Designing an antibody against Actinomyces thioredoxin

The target is thioredoxin from Actinomyces: MPHCKALRGDDFEVAVAASELPVVVDFWAAWCGPCRQIAPAVEELAQEMQAQARFYKVDVDANPDIARMHGIKTIPTFLVFRGNQVVHRFGGARPKAAMRQEILRTLR

The starting antibody Fv, numbered sequentially along each chain, is: VH: QVQLKQSGPGLVAPSQSLSITCTVSGFSLTTRRLSWVRQPPGKGLEWLGVINRFGYKDYNSALKSRLTISKDNSKSQVFLKMNSLQSEDTARYYCASFRRGREKKSYWGQGTSVTVSA VL: DVLMTQSPLSLPVSLGDQASISCRSSQSLSDEFGEDGTEWYLQKPGQSPKLLIYKASIPASGVPNRFSGSGSGTDFTLKISRVEAEDLGVYYCFQYLFYPRTFGGGTKLEIK

Co-folded model of the target and the binder:
């Protein structure tokens, strides 16, 4: 099982609601070259940070309702949830270290 | 035991505003979304909008300019406001919590009958 | 917005008949895992709607075995194998893959 798990739209709010840890969601699509380029790094982060955050990915073509509801205009876009709030949002393909720093600033 | 209880006026003058409150029990608004649906007399169901656990909203495209959904998590209440009511807005208004994940049940309020008459 | 078109609008039956209700969407309702974002509801007179089928084919809690859902993509069907008096009312299909959510126009199941 990958550490960055794919979510279906029906499961999205349930998975976020059930997590005691902050939740990182990678919004992506199969046609998105930059999304595919960073996917291995996102999986590595999910494994390395599993004590600090839960990682999921959402295919925006398969889940247009979630993408629209959360204002996802470009991909890749990451949302970070803590409790009942979106506490951070960042986008674009980035080096693994940069993505880690974006996520870490929200975990305090 | 999940319950959705509605309150609000039954008779509204044209051009005025409708306000309906849905009070939920058996779950928290910080973990579930809530939707509004209406049904004019003798007609079908019309989805009006939703507010999710984070406070994001979406609305029926034709009615968006007149609709506002809001909530108070601490009071377990979701509010529907609709402005500039006309006779075609006469309907039974429901709040609903649609199923999600592996749930096998959706929950509906009893409905609030709203009549718009001159 | 996704248009949900039901047919027929009215379905007169005799008790014990099989009934079949069609719902078609203007866009595919299938996700990448083959699940369909479609539900069926029954509304009896004077009552709130009640969920019958979700994910196009899975029966909701307490729904009798005579109800079945089928279809995928843009074409969906609800079947009642032997209509009983308690099945009379208006049936709605509903899609939950897109916002705004949309209902079909309804099919009234009534006695001939």
């Amino acid at each position: 099982m990958p550490h960055c798990k794919a979510l279906r739209g029906d499961d999205f709010e349930v998975a976020v609601a059930a997590s005691e840890l902050p939740v990182v969601v990678d919004f992506w699509a199969a046609w998105c070259g930059p999304c595919r380029q960073i996917a291995p790094a996102v999986e590595e982060l999910a494994q390395e940070m599993q004590a600090q955050a839960r990682f999921y990915k959402v295919d925006v073509d398969a889940n247009p309702d979630i993408a629209r509801m959360h204002g996802i205009k470009t991909i890749p876009t990451f949302l970070v949830f803590r409790g009942n709030q979106v506490v951070h949002r960042f986008g674009g393909a980035r080096p693994k270290a940069a993505m880690r720093q974006e996520i870490l600033r929200t975990l305090r | 035991q999940v319950q959705l209880k509605q309150s609000g006026p039954g008779l509204v003058a044209p051009s005025q505003s409708l306000s309906i409150t849905c009070t939920v029990s058996g779950f928290s608004l910080t973990t579930r979304r809530l939707s509004w649906v209406r049904q004019p007399p003798g007609k079908g169901l019309e989805w009006l909008g939703v507010i999710n656990r984070f406070g994001y909203k979406d609305y029926n495209s034709a009615l968006k300019s007149r609709l506002t959904i809001s909530k108070d998590n601490s009071k377990s209440q979701v509010f529907l406001k609709m402005n500039s009511l006309q006779s075609e807005d006469t309907a039974r208004y429901y709040c609903a919590s649609f199923r999600r994940g592996r749930e096998k049940k959706s929950y509906w309020g009893q409905g609030t009958s709203v009549t718009v008459s001159a | 917005d996704v248009l949900m078109t039901q047919s027929p609008l009215s379905l007169p039956v005799s008790l014990g008949d099989q009934a079949s209700i069609s719902c078609r969407s203007s866009q595919s309702l299938s996700d990448e895992f083959g699940e369909d974002g479609t539900e069926w509801y029954l509304q009896k007179p004077g009552q709130s709607p009640k969920l019958l089928i979700y994910k196009a084919s899975i029966p909701a809690s307490g729904v009798p075995n005579r109800f079945s859902g089928s279809g995928s993509g843009t074409d969906f069907t609800l079947k009642i194998s032997r209509v009983e008096a308690e099945d009379l009312g208006v049936y709605y299909c509903f899609q939950y893959l897109f916002y705004p959510r949309t209902f079909g126009g309804g099919t009234k199941l009534e006695i001939k």

All structures and binding effects here are computed, not measured.

Problem: Heavy-chain R53 rests on the target's A17 and hydrogen bonds to its G83 backbone, while heavy-chain G101 makes a backbone hydrogen bond with target D10. What does R53I+G101A do?

Solution: Predicted binding is much stronger, and this becomes the baseline. I53 packs against target E13, while A101 keeps the backbone bond and adds contact with target D10 and D11. Closer nonpolar packing may explain the gain, though neither mutation is tested alone.

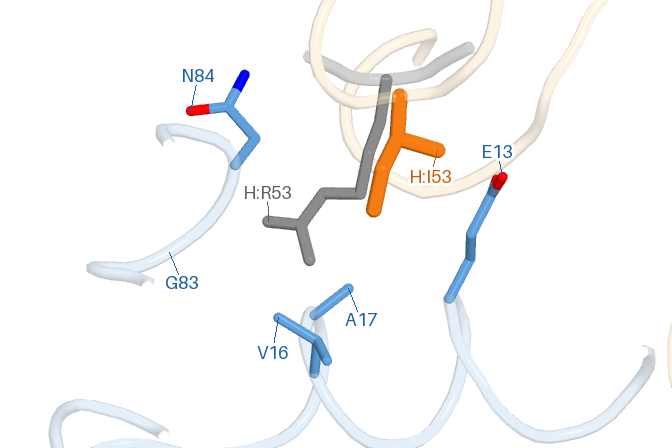
Heavy-chain R53I near target E13, A17 and G83, with the old side chain gray, the new one orange and target residues blue. Throughout, dashed lines are the polar contacts of just the one model drawn; the description keeps to bonds found in a majority of the models.

Problem: Heavy-chain Y56 lies against the target's M69, H70 and V86, and its neighbor K57 grazes M69. How does Y56G+K57P fare?

Solution: The predicted effect is strongly negative. Both new residues only brush M69, and heavy-chain R99 loses its salt bridge to target D10. A flexible glycine beside a rigid proline may unsettle the loop.

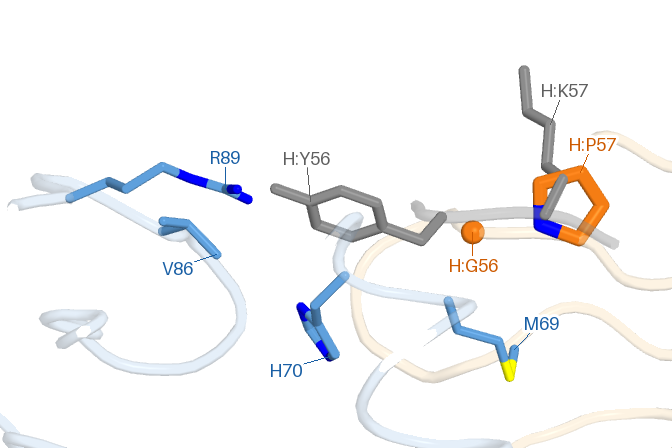
Heavy-chain Y56G+K57P beside target M69, H70 and V86.

Problem: Heavy-chain F54 sits among the target's F12, V16, H70, F81 and N84, and heavy-chain R99 pairs with target D10. What follows from F54Y+R99L?

Solution: The pair is predicted to be very damaging, and no reliable pose emerges. Leucine cannot form the salt bridge, and tyrosine's hydroxyl may suit the largely nonpolar pocket poorly.

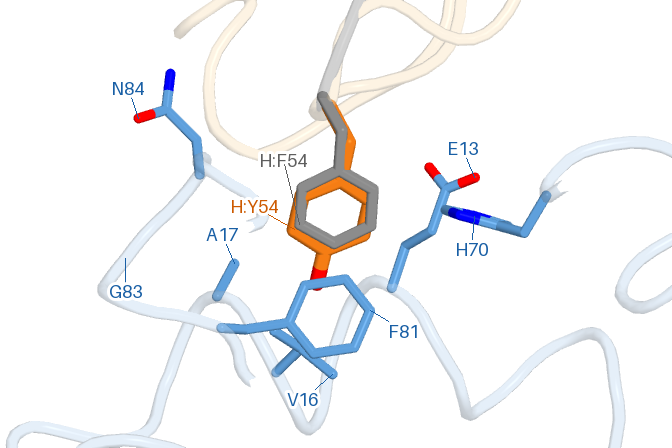
Heavy-chain F54Y laid onto the earlier pose, near target V16, H70 and F81.

Problem: Light-chain E35 forms a salt bridge with target R8. Light-chain Y99 touches target D65 and M69, and its backbone hydrogen bonds to R68. What about E35Q+Y99W?

Solution: This is computed to be highly unfavorable. W99 keeps those contacts and adds a hydrogen bond to the D65 backbone, but Q35 offers R8 only a neutral hydrogen bond. The lost charge may matter, as may tryptophan's bulk, since light-chain L97 slips off target P64.

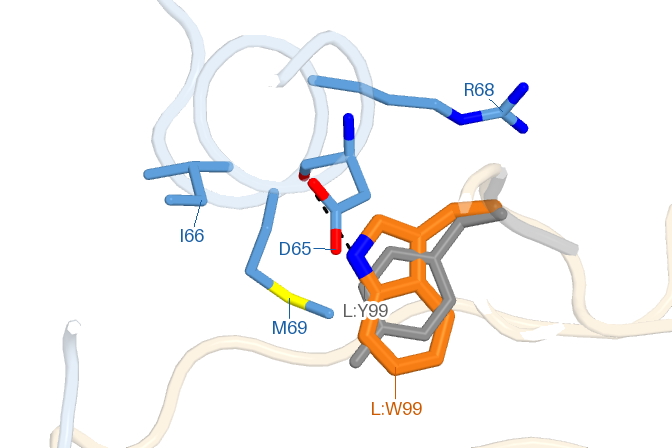
Light-chain Y99W against target D65, R68 and M69.

Problem: Heavy-chain A101 contacts target D10 and D11, and light-chain F98 leans on target P64. How does heavy-chain A101T with light-chain F98L compare?

Solution: Predicted binding is weaker. T101 hydrogen bonds to D10 and L98 still reaches P64, but heavy-chain R99 loses D10 and light-chain L97 loses P64. The new hydrogen bonding may come at the salt bridge's expense.

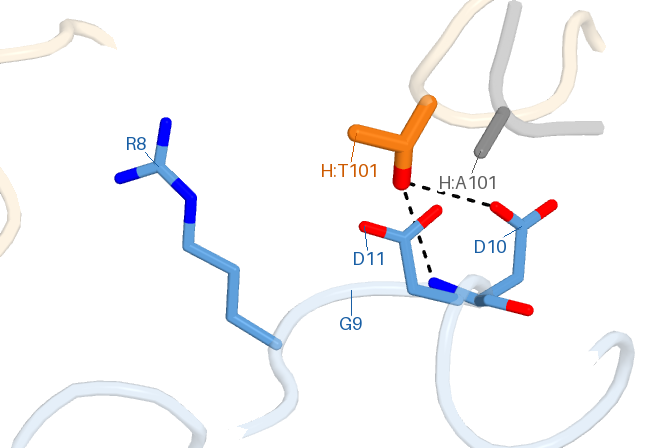
Heavy-chain A101T beside target D10 and D11.

Problem: Heavy-chain V50 just grazes target M69, while F54 fills the pocket around target V16, H70 and F81. What happens with heavy-chain V50P+F54Y?

Solution: The predicted effect is sharply negative, again without a trustworthy pose. F54Y is common to both such rounds, which casts suspicion on the hydroxyl, although proline could also distort the binder's strand.

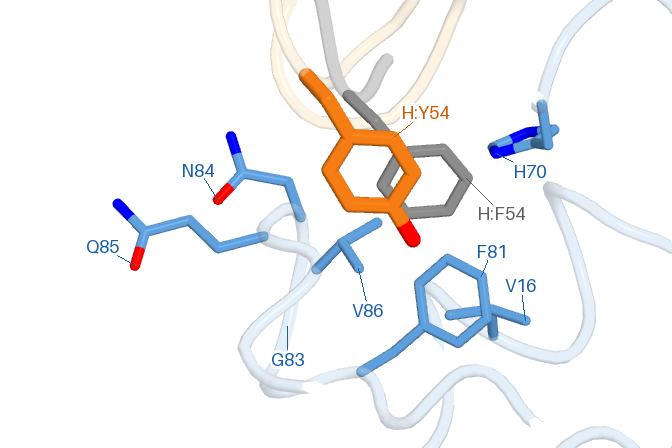
Heavy-chain F54Y placed on the earlier pose, among target V16, H70, F81 and N84.

Problem: Heavy-chain T30 touches target N84. Light-chain E32 touches target A62 and lies near the similarly charged D59. What comes of heavy-chain T30S with light-chain E32Q?

Solution: The pair is predicted to be advantageous and joins the baseline. The S30 backbone hydrogen bonds to N84, and Q32 stays on A62 without the negative charge. Relieving repulsion from D59 is a plausible reason, though serine may contribute.

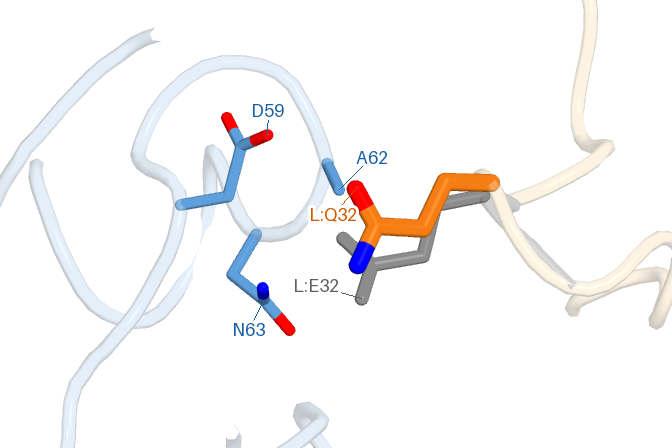
Light-chain E32Q near target D59 and A62.

Problem: Heavy-chain S30 has that backbone bond to target N84, and heavy-chain R33 forms a salt bridge with target E13. How does S30Y+R33I do?

Solution: Predicted binding is far weaker. Y30 and I33 touch the same partners, but both polar interactions disappear, and heavy-chain N52 loses contact with E13. Packing alone probably cannot replace the charge pair.

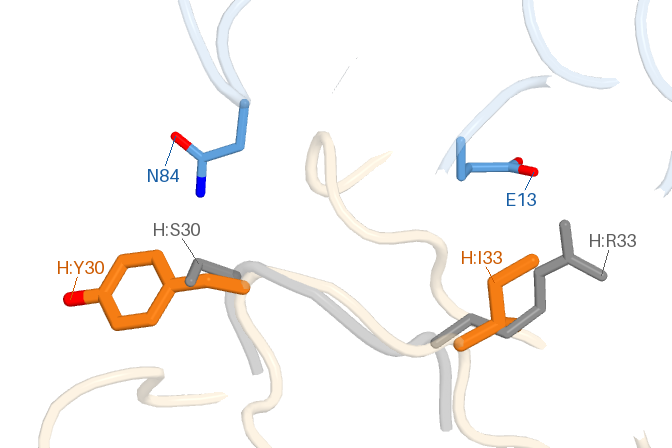
Heavy-chain S30Y+R33I with target E13 and N84.

Problem: Heavy-chain R33 pairs with target E13, light-chain F33 packs against target R8, and light-chain K55 sits near that same positive charge. What does heavy-chain R33N with light-chain F33Y+K55P do?

Solution: The combination is computed to be very unfavorable. N33 hydrogen bonds to E13, Y33 stays on R8, and P55 makes no lasting contact. Losing the E13 salt bridge is again a likely cost, with the proline another suspect.

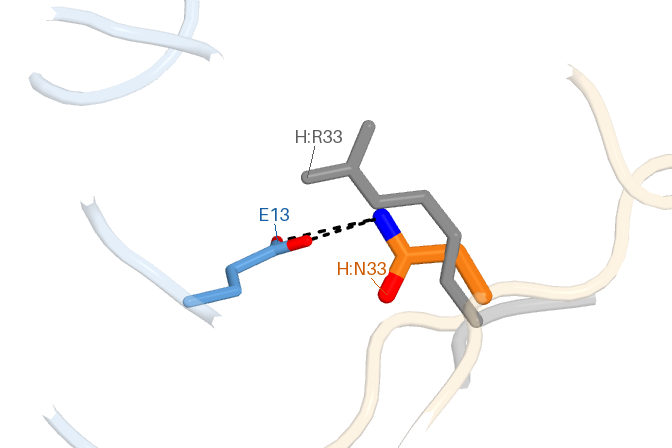
Heavy-chain R33N facing target E13.

Problem: Heavy-chain D58 and light-chain R101 form salt bridges with target R68 and D65, respectively. What is the effect of heavy-chain D58Q with light-chain R101S?

Solution: The predicted effect is negative. Q58 hydrogen bonds to R68 and packs against R68 and M69, while S101 loses steady contact with the target. The added contacts apparently do not repay the lost charge pairs.

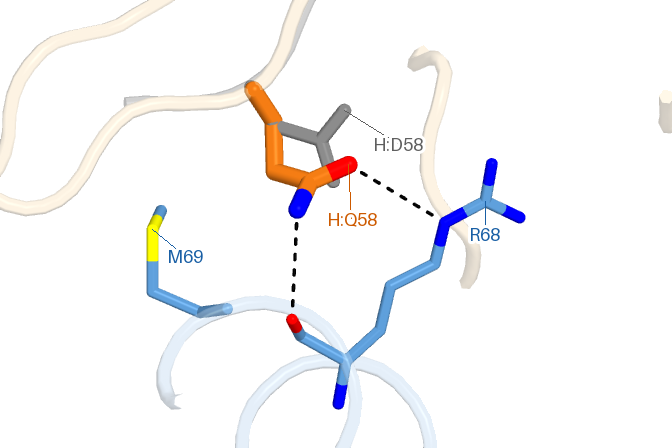
Heavy-chain D58Q beside target R68 and M69.

Problem: Heavy-chain F54 occupies its pocket by target V16 and F81. Light-chain L97 rests on target P64 and shares a backbone hydrogen bond with D65. What about heavy-chain F54Q with light-chain L97Q?

Solution: This is predicted to be severely damaging. Q54 hydrogen bonds to target H70 and the N84 backbone but leaves V16, while Q97 trades the D65 bond for one to target A62's backbone. The pocket seems to prefer a nonpolar ring, though either mutation could contribute.

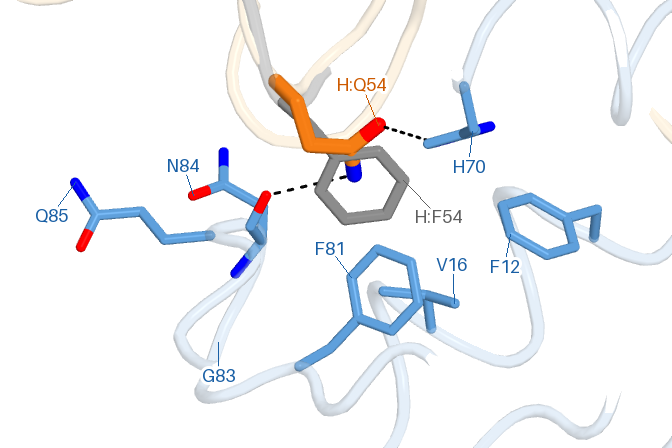
Heavy-chain F54Q among target V16, H70, F81 and N84.

Problem: Heavy-chain Y56 covers target M69, H70 and V86, and light-chain L97 and F98 both touch target P64. How does heavy-chain Y56G with light-chain L97H+F98K fare?

Solution: The set is predicted to be tolerated, with little change, and the baseline stays. G56 and H97 have no stable contacts, and K98 only skims target D65. New backbone hydrogen bonds from heavy-chain I53 to target E13 and N84 may compensate. Y56 thus looks dispensable here, which points toward K57P, or the pairing, in the second round.

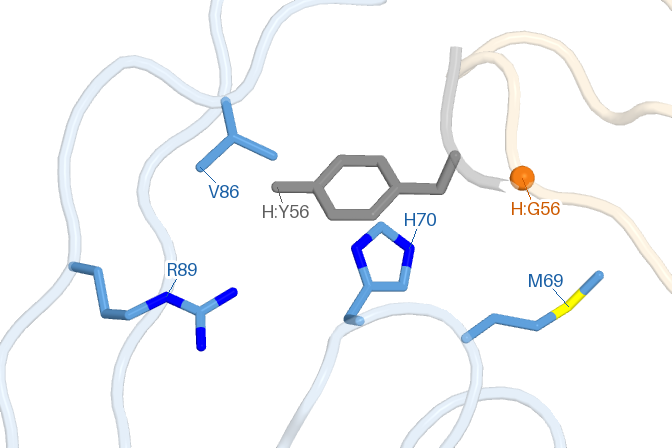
Heavy-chain Y56G near target M69, H70 and V86.

Problem: Heavy-chain V50 lightly touches target M69, and light-chain D31 forms a salt bridge with target R8. What follows from heavy-chain V50Y with light-chain D31E?

Solution: Predicted binding is much weaker. E31 keeps the salt bridge and Y50 still hardly touches M69, so their own contacts explain little. The larger ring may crowd its neighbors, since heavy-chain Y56 loses target H70 and V86.

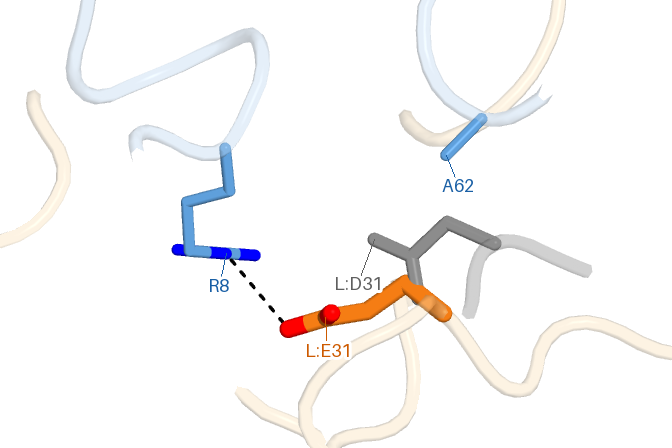
Light-chain D31E near target R8 and A62.

Problem: Heavy-chain I53 packs on target E13, and heavy-chain A101 on target D10 and D11. Light-chain E35 pairs with target R8 but lies near the negative D10. What does heavy-chain I53V+A101I with light-chain E35D do?

Solution: The predicted effect is about neutral, so the baseline stands. V53 stays on E13, I101 touches R8 and D11 with a backbone bond to D10, and D35 retains the salt bridge. Preserving each position's chemistry probably makes the size changes acceptable.

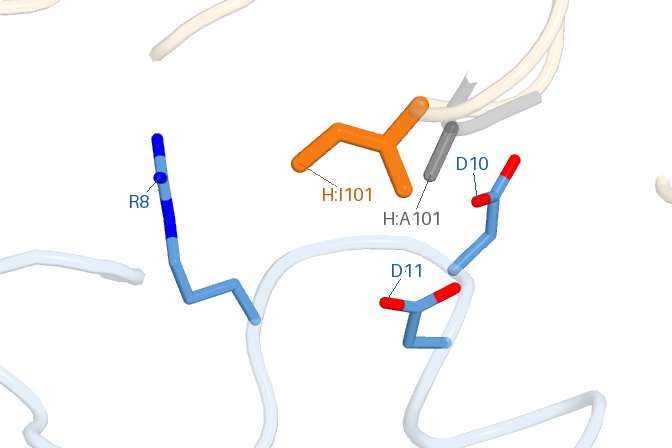
Heavy-chain A101I near target R8, D10 and D11, with the old binder laid onto the new pose.

Problem: Heavy-chain T31 and light-chain G37 have no steady target contact, while light-chain F33 lies against target R8. How does heavy-chain T31K with light-chain F33Y+G37Y compare?

Solution: The trio is computed to be favorable and is kept. K31 grazes target A17, Y33 stays on R8, and Y37 brushes R8 and G9. Nearby, light-chain D31 gains contact with target A62, and light-chain Q32 hydrogen bonds to target D59. The benefit may come from a better-seated light-chain loop, but no single mutation can be credited.

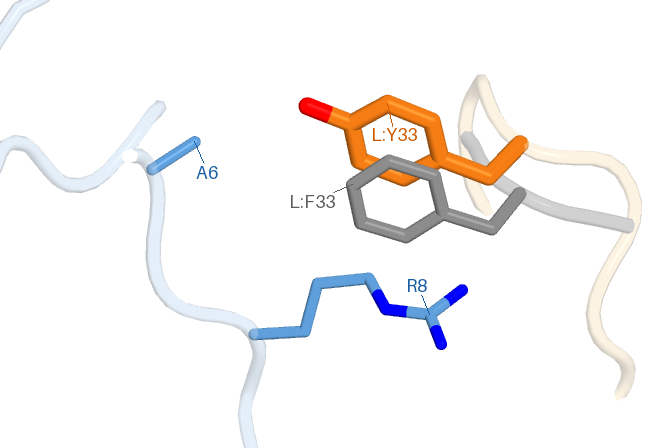
Light-chain F33Y beside target A6 and R8.

The best design carries heavy-chain T30S+T31K+R53I+G101A and light-chain E32Q+F33Y+G37Y, and its predicted binding is far stronger than the starting antibody's: VH: QVQLKQSGPGLVAPSQSLSITCTVSGFSLSKRRLSWVRQPPGKGLEWLGVINIFGYKDYNSALKSRLTISKDNSKSQVFLKMNSLQSEDTARYYCASFRRAREKKSYWGQGTSVTVSA VL: DVLMTQSPLSLPVSLGDQASISCRSSQSLSDQYGEDYTEWYLQKPGQSPKLLIYKASIPASGVPNRFSGSGSGTDFTLKISRVEAEDLGVYYCFQYLFYPRTFGGGTKLEIK

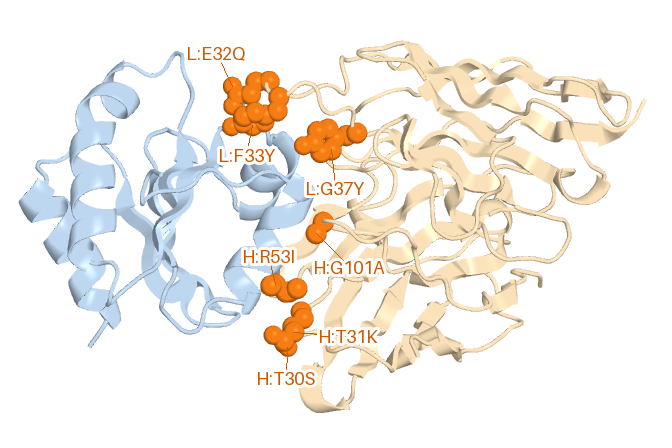
The final complex, with the target pale blue, the binder pale orange and side chains that differ from the start as orange spheres.

The predictions favor a binder that matches this target's charges. That means arginines at heavy-chain 33 and 99 for target E13 and D10, an arginine at light-chain 101 for D65, and acids at heavy-chain 58 and light-chain 35 for R68 and R8. Near target D59, a neutral glutamine at light-chain 32 appears preferable to an acid.

They also favor phenylalanine at heavy-chain 54 for the target's V16, H70 and F81 pocket, aliphatic side chains at heavy-chain 53 and 101, and an aromatic ring at light-chain 33 against target R8. The packing from heavy-chain Y56 and light-chain L97 and F98 seems more negotiable.

Because mutations always come in groups, the cautions are inferences: avoid trading salt bridges for neutral contacts, adding polar groups at heavy-chain 54, placing a bulky ring at heavy-chain 50, or introducing prolines around the binding loops.